How does a small protein grip an exposed, oily helix? On flavodoxin from Spirochaeta thermophila, the site in question displays aromatic and aliphatic side chains, bordered by arginines, a glutamine and a histidine. A partner must cover the nonpolar surface while leaving those polar groups satisfied.

Target sequence: MSTLIVYYSHTGTTHEIVEILRSNLSCDIERISLRHPLPPRGWRLYLLGGYQSIFRRRPPLNPLGKDPSLYDTVILGFPVWAGHLPSPMRSLLSSGTIHHRRCAIFCSYAGNPGKALEEGVRLLEHHENRVVSIAGFREEMPSEDREQAILSWAETFR

Starting minibinder, 86 residues: DEDEEYYEEDARDFLNFLAFNPKGDEFVFAVVDDPKLKAKIRALMKDYRKALENADEKEKKKIEKVYFKKFFKLFDDYYEAKEKAQ

Structure prediction before any mutation:
Amino acid sequence: MSTLIVYYSHTGTTHEIVEILRSNLSCDIERISLRHPLPPRGWRLYLLGGYQSIFRRRPPLNPLGKDPSLYDTVILGFPVWAGHLPSPMRSLLSSGTIHHRRCAIFCSYAGNPGKALEEGVRLLEHHENRVVSIAGFREEMPSEDREQAILSWAETFR
Amino acid sequence: DEDEEYYEEDARDFLNFLAFNPKGDEFVFAVVDDPKLKAKIRALMKDYRKALENADEKEKKKIEKVYFKKFFKLFDDYYEAKEKAQ
């Protein structure tokens, strides 16, 4: 079973989850990026990124280096912005680039994940993917407990 | 900046969200807890709404661009001052 992790990470928290998952999975990695980067951090990121997430914007992505159609399983990961799917991931999932795949989806969130995972699942299913697993990893959880939750979730894909 | 120009329409729609949507204050207050900055933002949004009241479509686009710059400068000035105070 070949596995690709496709994810967006702006401040690094989603990337940390991906590194833990990859330590327990034989997989390839694709970190997506915006053609026009959002602000790196601070109030500009919060306001613009949050706004785009609420209003379901689909900013253009840089081309992917890996072809998801070559993999049996695709795992999607992203941070939650303003309780919604972040705009870079919305662009990817709306594009139909990932279709007819067995998928798993996860998020990194502070406070409340809102509708982000539900939105991601709906977009994946719209493109004829089968979502077999969903996880949310709360940033406020103690580091050791959070890592154990990630590792336990990774075991379900072995 | 080229990336800021790319997002200019999103920034315009964001400003209108803040000014006219009942949840606009809630969204901004997640970033802002200083009462003086909150008051300045509310005053700016009040002026913005008033400026748009009798504007035609051409005037509205001009007003939106001006107030978007004022809004971001208000935040830039506030956070630059806060950083220097640390």
């Amino acid at each position: 079973m070949s596995t690709l992790i496709v994810y967006y990470s702006h401040t690094g928290t989603t990337h940390e989850i991906v590194e833990i998952l990859r330590s327990n999975l034989s997989c390839d990695i694709e970190r997506i990026s915006l053609r026009h980067p959002l602000p790196p951090r601070g109030w500009r990121l919060y306001l613009l990124g949050g706004y785009q997430s609420i209003f379901r914007r689909r900013p253009p992505l840089n081309p992917l280096g890996k072809d998801p159609s070559l993999y049996d399983t695709v795992i999607l990961g992203f941070p939650v912005w303003a309780g919604h799917l972040p705009s870079p991931m919305r662009s990817l999932l709306s594009s139909g680039t990932i279709h007819h795949r067995r998928c798993a989806i996860f998020c990194s969130y502070a406070g409340n994940p809102g509708k982000a995972l539900e939105e991601g699942v709906r977009l994946l299913e719209h493109h004829e993917n089968r979502v077999v697993s969903i996880a949310g990893f709360r940033e406020e959880m103690p580091s050791e407990d959070r890592e154990q939750a990630i590792l336990s979730w990774a075991e379900t894909f072995r | 900046d080229e990336d800021e120009e790319y997002y200019e329409e999103d920034a315009r729609d964001f400003l209108n969200f803040l000014a006219f949507n009942p949840k606009g204050d809630e969204f901004v207050f997640a970033v802002v807890d200083d009462p003086k900055l909150k008051a300045k933002i509310r005053a700016l949004m009040k002026d913005y709404r008033k400026a748009l009241e009798n504007a035609d479509e051409k005037e509205k686009k001009k007003i939106e661009k001006v107030y978007f710059k004022k809004f971001f400068k208000l935040f830039d000035d506030y956070y630059e001052a806060k950083e220097k105070a640390q």

All structures and binding effects here are inferred by computation, not observed in experiments. Each mutant is built from and compared with the reference, the best design so far. Swaps are always in the binder, and target residues are labelled as such.

## Mutant 1: positions 10 and 14

With asparagine in place of Asp10 and lysine in place of Phe14, binding is predicted to weaken greatly. Asp10 forms a salt bridge with target Arg57 and a hydrogen bond with target Gln52, while Phe14 lies against target Leu47 and Tyr51. The mutant cannot be placed reliably, but removing a charge pair and putting a charge on an oily patch could both hurt.

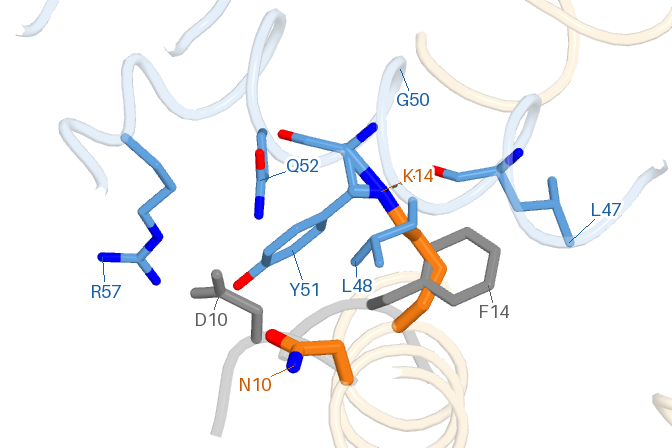
Asparagine in place of Asp10 and lysine in place of Phe14 (old side chains gray, new orange), with target Leu47, Tyr51, Gln52 and Arg57 in blue. Dashes in these pictures mark polar contacts in a single prediction; the text goes by what most predictions agree on, which may be fewer bonds.

## Mutant 2: position 31

Phenylalanine in place of Val31 leaves predicted binding about the same. Valine touches target Tyr46, and the ring also reaches target Trp43. The extra contact brings no clear benefit, so the reference stays.

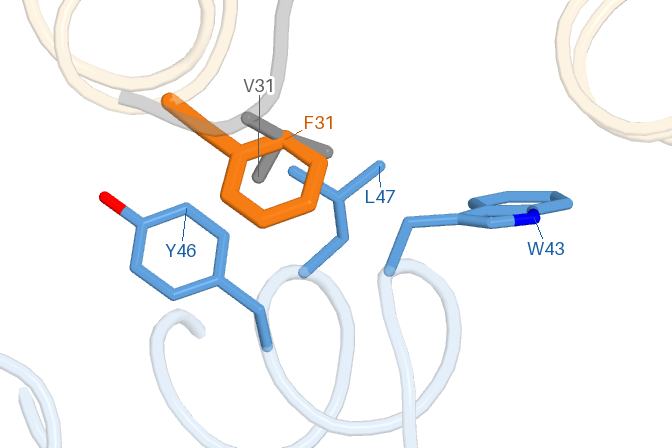
Phenylalanine in place of Val31, beside target Trp43, Tyr46 and Leu47.

## Mutant 3: positions 17 and 24

For lysine in place of Phe17 and phenylalanine in place of Gly24, the computed effect on binding is favorable. Lys17 keeps contact with target Phe55 but not target Tyr51. Where glycine has no steady partner, Phe24 covers target Tyr51, Ile54 and Phe55. Nearby, Asp13 trades its salt bridge with target Arg57 for a hydrogen bond to target Tyr51. Neither swap can be credited alone, and both enter the reference.

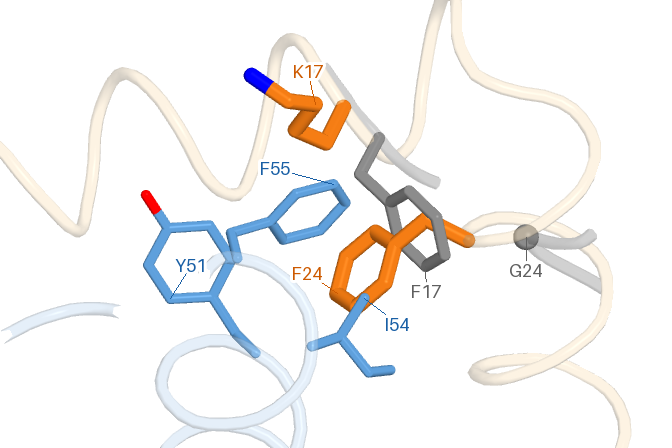
Lysine in place of Phe17 and phenylalanine in place of Gly24, with target Tyr51, Ile54 and Phe55.

## Mutant 4: position 24

The mutant with alanine in place of Phe24 is modelled to bind about as strongly as the reference. Alanine retains only target Phe55, but binder Lys23 now meets target Ile54 and Phe55, perhaps compensating. The ring therefore looks dispensable, although the reference keeps it.

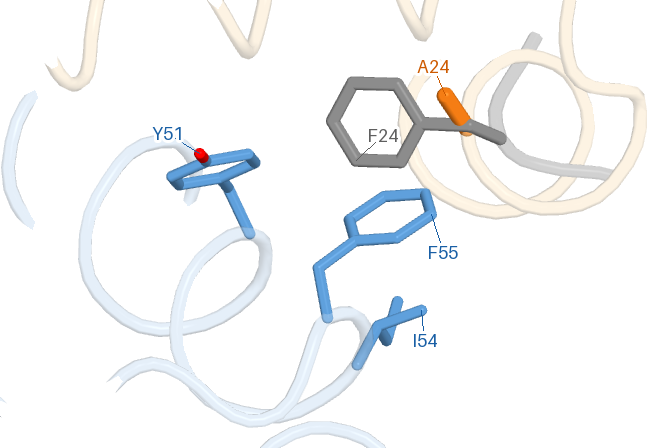
Alanine in place of Phe24, with target Tyr51, Ile54 and Phe55.

## Mutant 5: positions 14 and 76

If the binder takes tyrosine in place of Phe14 and isoleucine in place of Asp76, predicted binding falls sharply. No dependable complex emerges. The added hydroxyl may fit poorly against target Leu47 and Tyr51, and isoleucine cannot reproduce the aspartate's salt bridge with target Arg44.

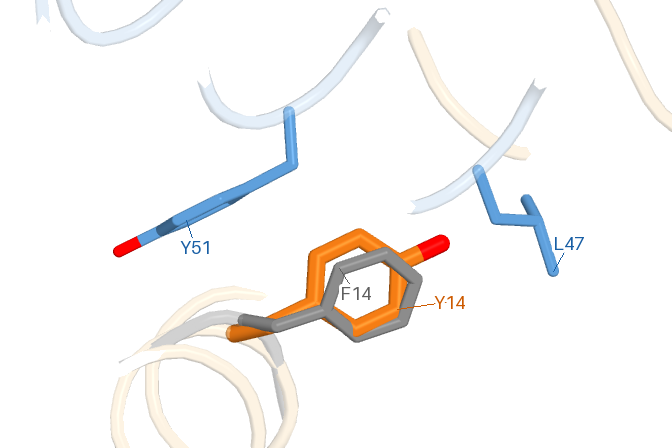
Tyrosine in place of Phe14, with target Leu47 and Tyr51.

## Mutant 6: positions 14 and 17

Histidine in place of Phe14, together with tyrosine in place of Lys17, severely impairs modelled binding. The new contacts are uncertain. Histidine is smaller and more polar than phenylalanine, so it plausibly covers target Leu47 and Tyr51 less well, though the swap beside target Phe55 may contribute.

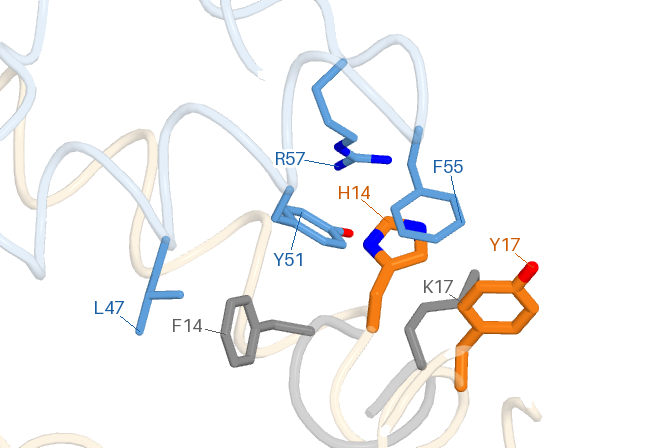
Histidine in place of Phe14 and tyrosine in place of Lys17, laid onto the reference pose, with target Leu47, Tyr51 and Phe55.

## Mutant 7: positions 72 and 75

For tyrosine in place of Phe72 and glutamate in place of Phe75, the predicted effect is unfavorable. Both original rings meet target Trp43, with Phe72 also touching target Arg44 and Phe75 target Leu47. The mutant's placement is unresolved, but making this nonpolar cover more polar probably raises the cost of shedding water.

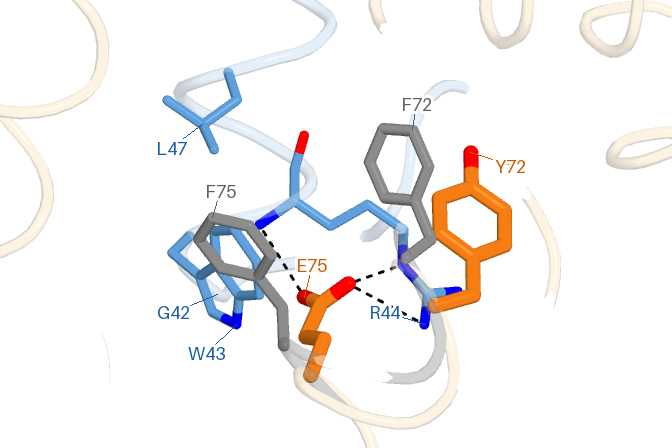
Tyrosine in place of Phe72 and glutamate in place of Phe75, with target Trp43, Arg44 and Leu47.

## Mutant 8: positions 6 and 28

The mutant with histidine in place of Tyr6 and tyrosine in place of Val28 is expected to bind far less strongly. Tyr6 rests on target His36 and Pro60, and Val28 on target Leu47. Without a trustworthy structure, reduced loop coverage and crowding at the target helix both remain possible causes.

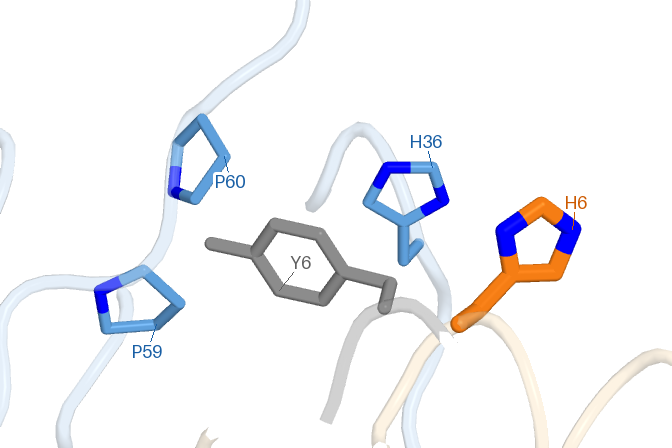
Histidine in place of Tyr6, with target His36, Pro59 and Pro60.

## Mutant 9: positions 14 and 76

With tyrosine in place of Phe14 and histidine in place of Asp76, binding is predicted to weaken greatly. As in mutant 5, no clear arrangement emerges, and both the ring on target Leu47 and Tyr51 and the charge facing target Arg44 change. The shared tyrosine is suspect, but both mutants also lose the aspartate.

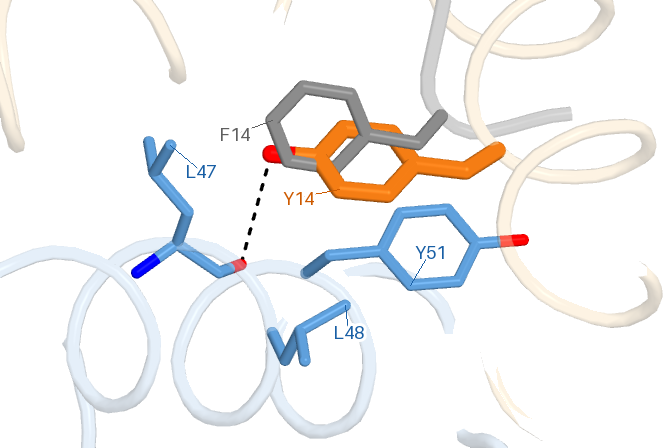
Tyrosine in place of Phe14, with target Leu47, Leu48 and Tyr51.

## Mutant 10: position 28

On its own, tyrosine in place of Val28 impairs computed binding. The geometry is uncertain, but a large ring may not fit where valine meets target Leu47. The loss is milder than in mutant 8, hinting that the swap of Tyr6 also costs something there.

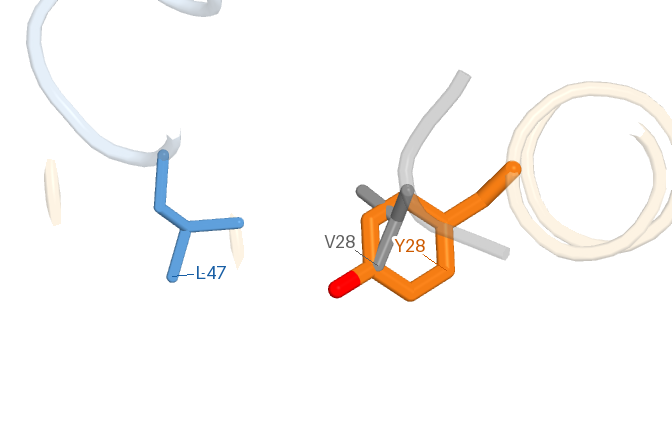
Tyrosine in place of Val28, beside target Leu47.

## Mutant 11: position 14

For lysine in place of Phe14 alone, the predicted effect is strongly unfavorable. Although no reliable complex results, this single swap shows that position 14 matters. A likely reason is that target Leu47 and Tyr51 offer a buried amine no countercharge.

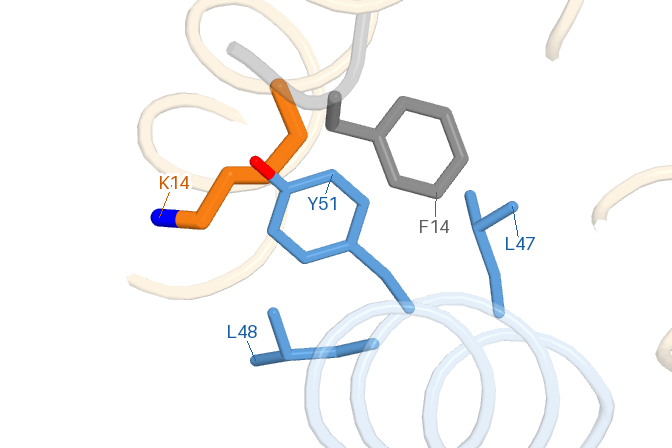
Lysine in place of Phe14, with target Leu47, Leu48 and Tyr51.

## Mutant 12: positions 21 and 24

The mutant with serine in place of Asn21 and tyrosine in place of Phe24 is modelled to bind less strongly. Asn21 only grazes target Phe55, while Phe24 covers target Tyr51, Ile54 and Phe55. The new contacts are unknown. Since alanine is tolerated at 24, an awkward hydroxyl or an altered binder loop seems likelier than lost ring packing.

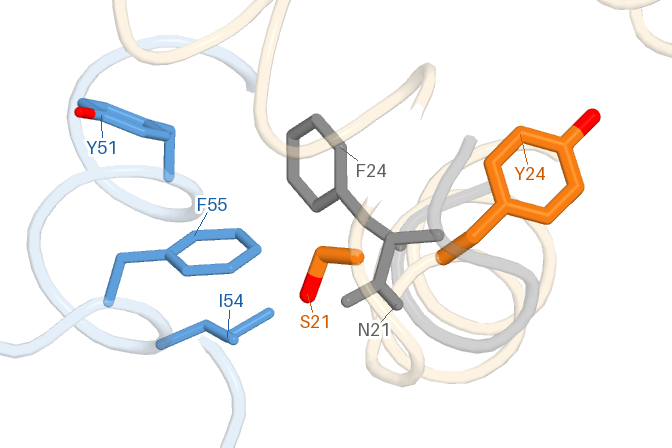
Serine in place of Asn21 and tyrosine in place of Phe24, with target Tyr51, Ile54 and Phe55.

## Mutant 13: positions 27 and 31

If the binder takes methionine in place of Phe27 and lysine in place of Val31, predicted binding weakens. Both original residues touch target Tyr46 and Leu47, and Phe27 extends over target Gly50 and Ile54. The mutant has no convincing placement. A flexible chain may fill the space above glycine less well, and lysine brings charge to an oily surface.

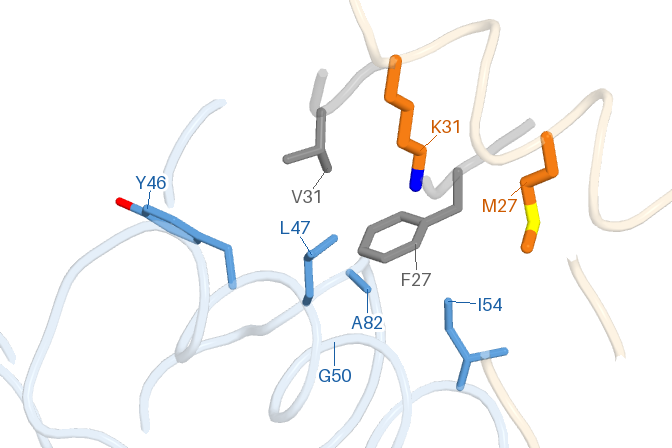
Methionine in place of Phe27 and lysine in place of Val31, with target Tyr46, Leu47, Gly50 and Ile54.

## Mutant 14: position 72

Tryptophan in place of Phe72 does not appreciably alter modelled binding. The larger ring keeps target Arg44 and exchanges target Trp43 for target Leu47 and Leu48. This looks like an even trade, and Phe72 stays.

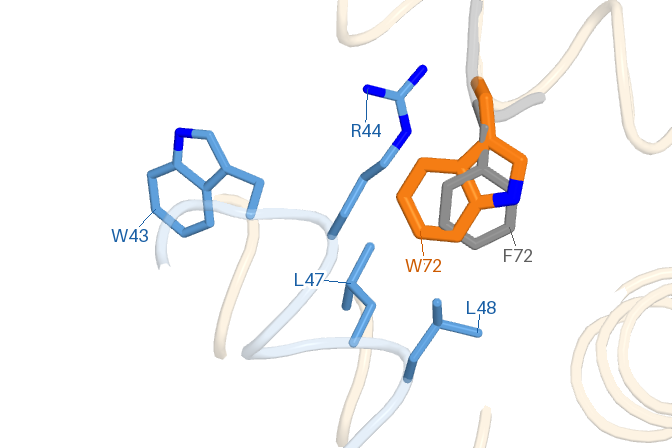
Tryptophan in place of Phe72, with target Trp43, Arg44, Leu47 and Leu48.

## Mutant 15: position 31

For phenylalanine in place of Val31, the computed effect is strongly favorable. Valine touches target Tyr46 and Leu47, whereas the ring meets target Trp43 and Tyr46, and binder Tyr7 regains contact with target Leu38. The swap joins the reference.

The same swap reaches the same aromatic partners in mutant 2 without benefit, so those contacts alone do not explain the gain. The background now includes Lys17 and Phe24, suggesting that a swap's value depends on its surroundings.

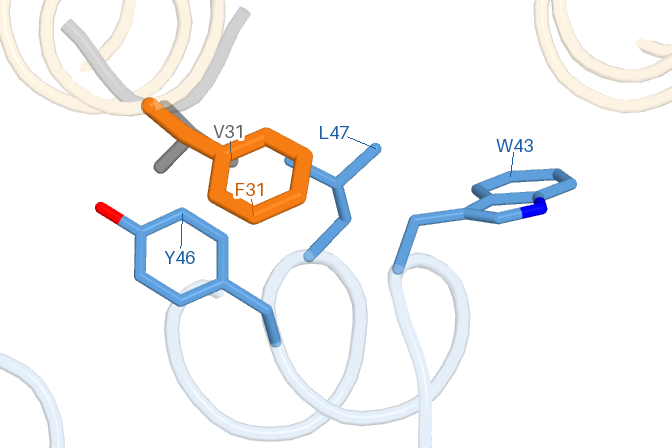
Phenylalanine in place of Val31, with target Trp43, Tyr46 and Leu47.

## Mutant 16: positions 6 and 14

The mutant with isoleucine in place of Tyr6 and leucine in place of Phe14 is expected to bind far less strongly. It cannot be positioned with confidence. Both replacements are hydrophobic, so flat ring shape may matter against target His36 and Pro60, against target Leu47 and Tyr51, or at both patches.

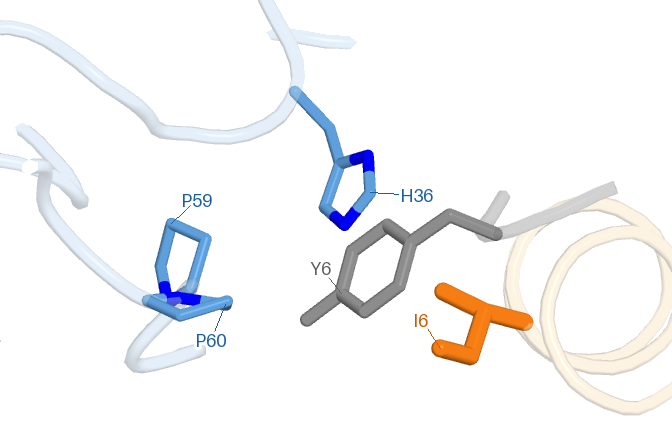
Isoleucine in place of Tyr6, laid onto the reference pose, with target His36, Pro59 and Pro60.

## Mutant 17: positions 3 and 79

With phenylalanine in place of Asp3 and glutamate in place of Tyr79, binding is predicted to improve. Position 3 gives up a hydrogen bond to target His36 and settles against target Leu38 and Leu48. Glu79 touches target Trp43 as tyrosine does, and binder Phe14 gains target Leu48. Wider nonpolar coverage is a plausible cause, but the swaps are not tested separately. Both are kept.

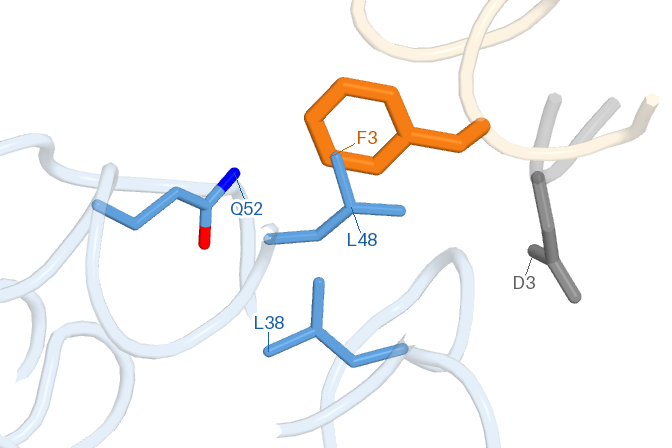
Phenylalanine in place of Asp3, with the old binder laid onto the new pose beside target Leu38, Leu48 and Gln52.

## What the predictions favor

Mutant 17 is the best design overall and is predicted to bind far better than the start. It carries Phe3, Lys17, Phe24, Phe31 and Glu79.

Final sequence: DEFEEYYEEDARDFLNKLAFNPKFDEFVFAFVDDPKLKAKIRALMKDYRKALENADEKEKKKIEKVYFKKFFKLFDDYEEAKEKAQ

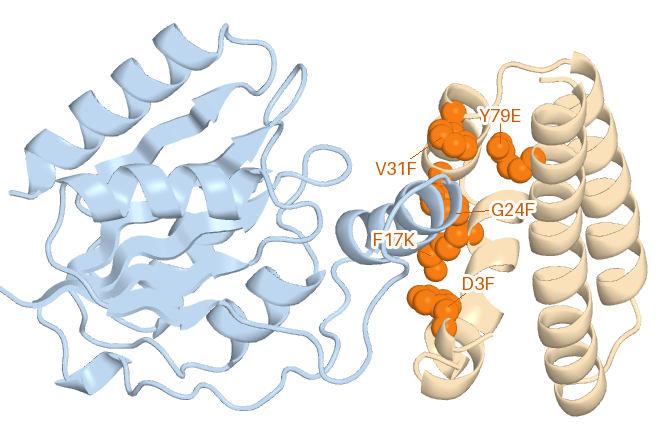
The final complex, with the target pale blue, the binder pale orange and side chains that differ from the start as orange spheres.

The predictions favor a broad aromatic cover over the target's exposed helix. Phe14, on target Leu47, Leu48 and Tyr51, is the clearest residue to preserve: every mutant replacing it fares far worse, though only lysine is tested alone. Phenylalanine at 31, against target Trp43 and Tyr46, helps greatly once Lys17 and Phe24 are present. Paired swaps give more tentative support to nonpolar rings at 3, 27 and 75. Position 72 accepts phenylalanine or tryptophan, 24 tolerates alanine, and 28 prefers compact valine to tyrosine.

At the rim, the favored design pairs Asp10 with target Arg57 and Gln52, and Asp76 with target Arg44, while Tyr6 and Tyr7 meet target His36. No single swap isolates these contributions. The predictions argue against charge at 14 and a bulky ring at 28 and, less firmly, against adding polar groups to the nonpolar cover or removing the acids that face the target's arginines.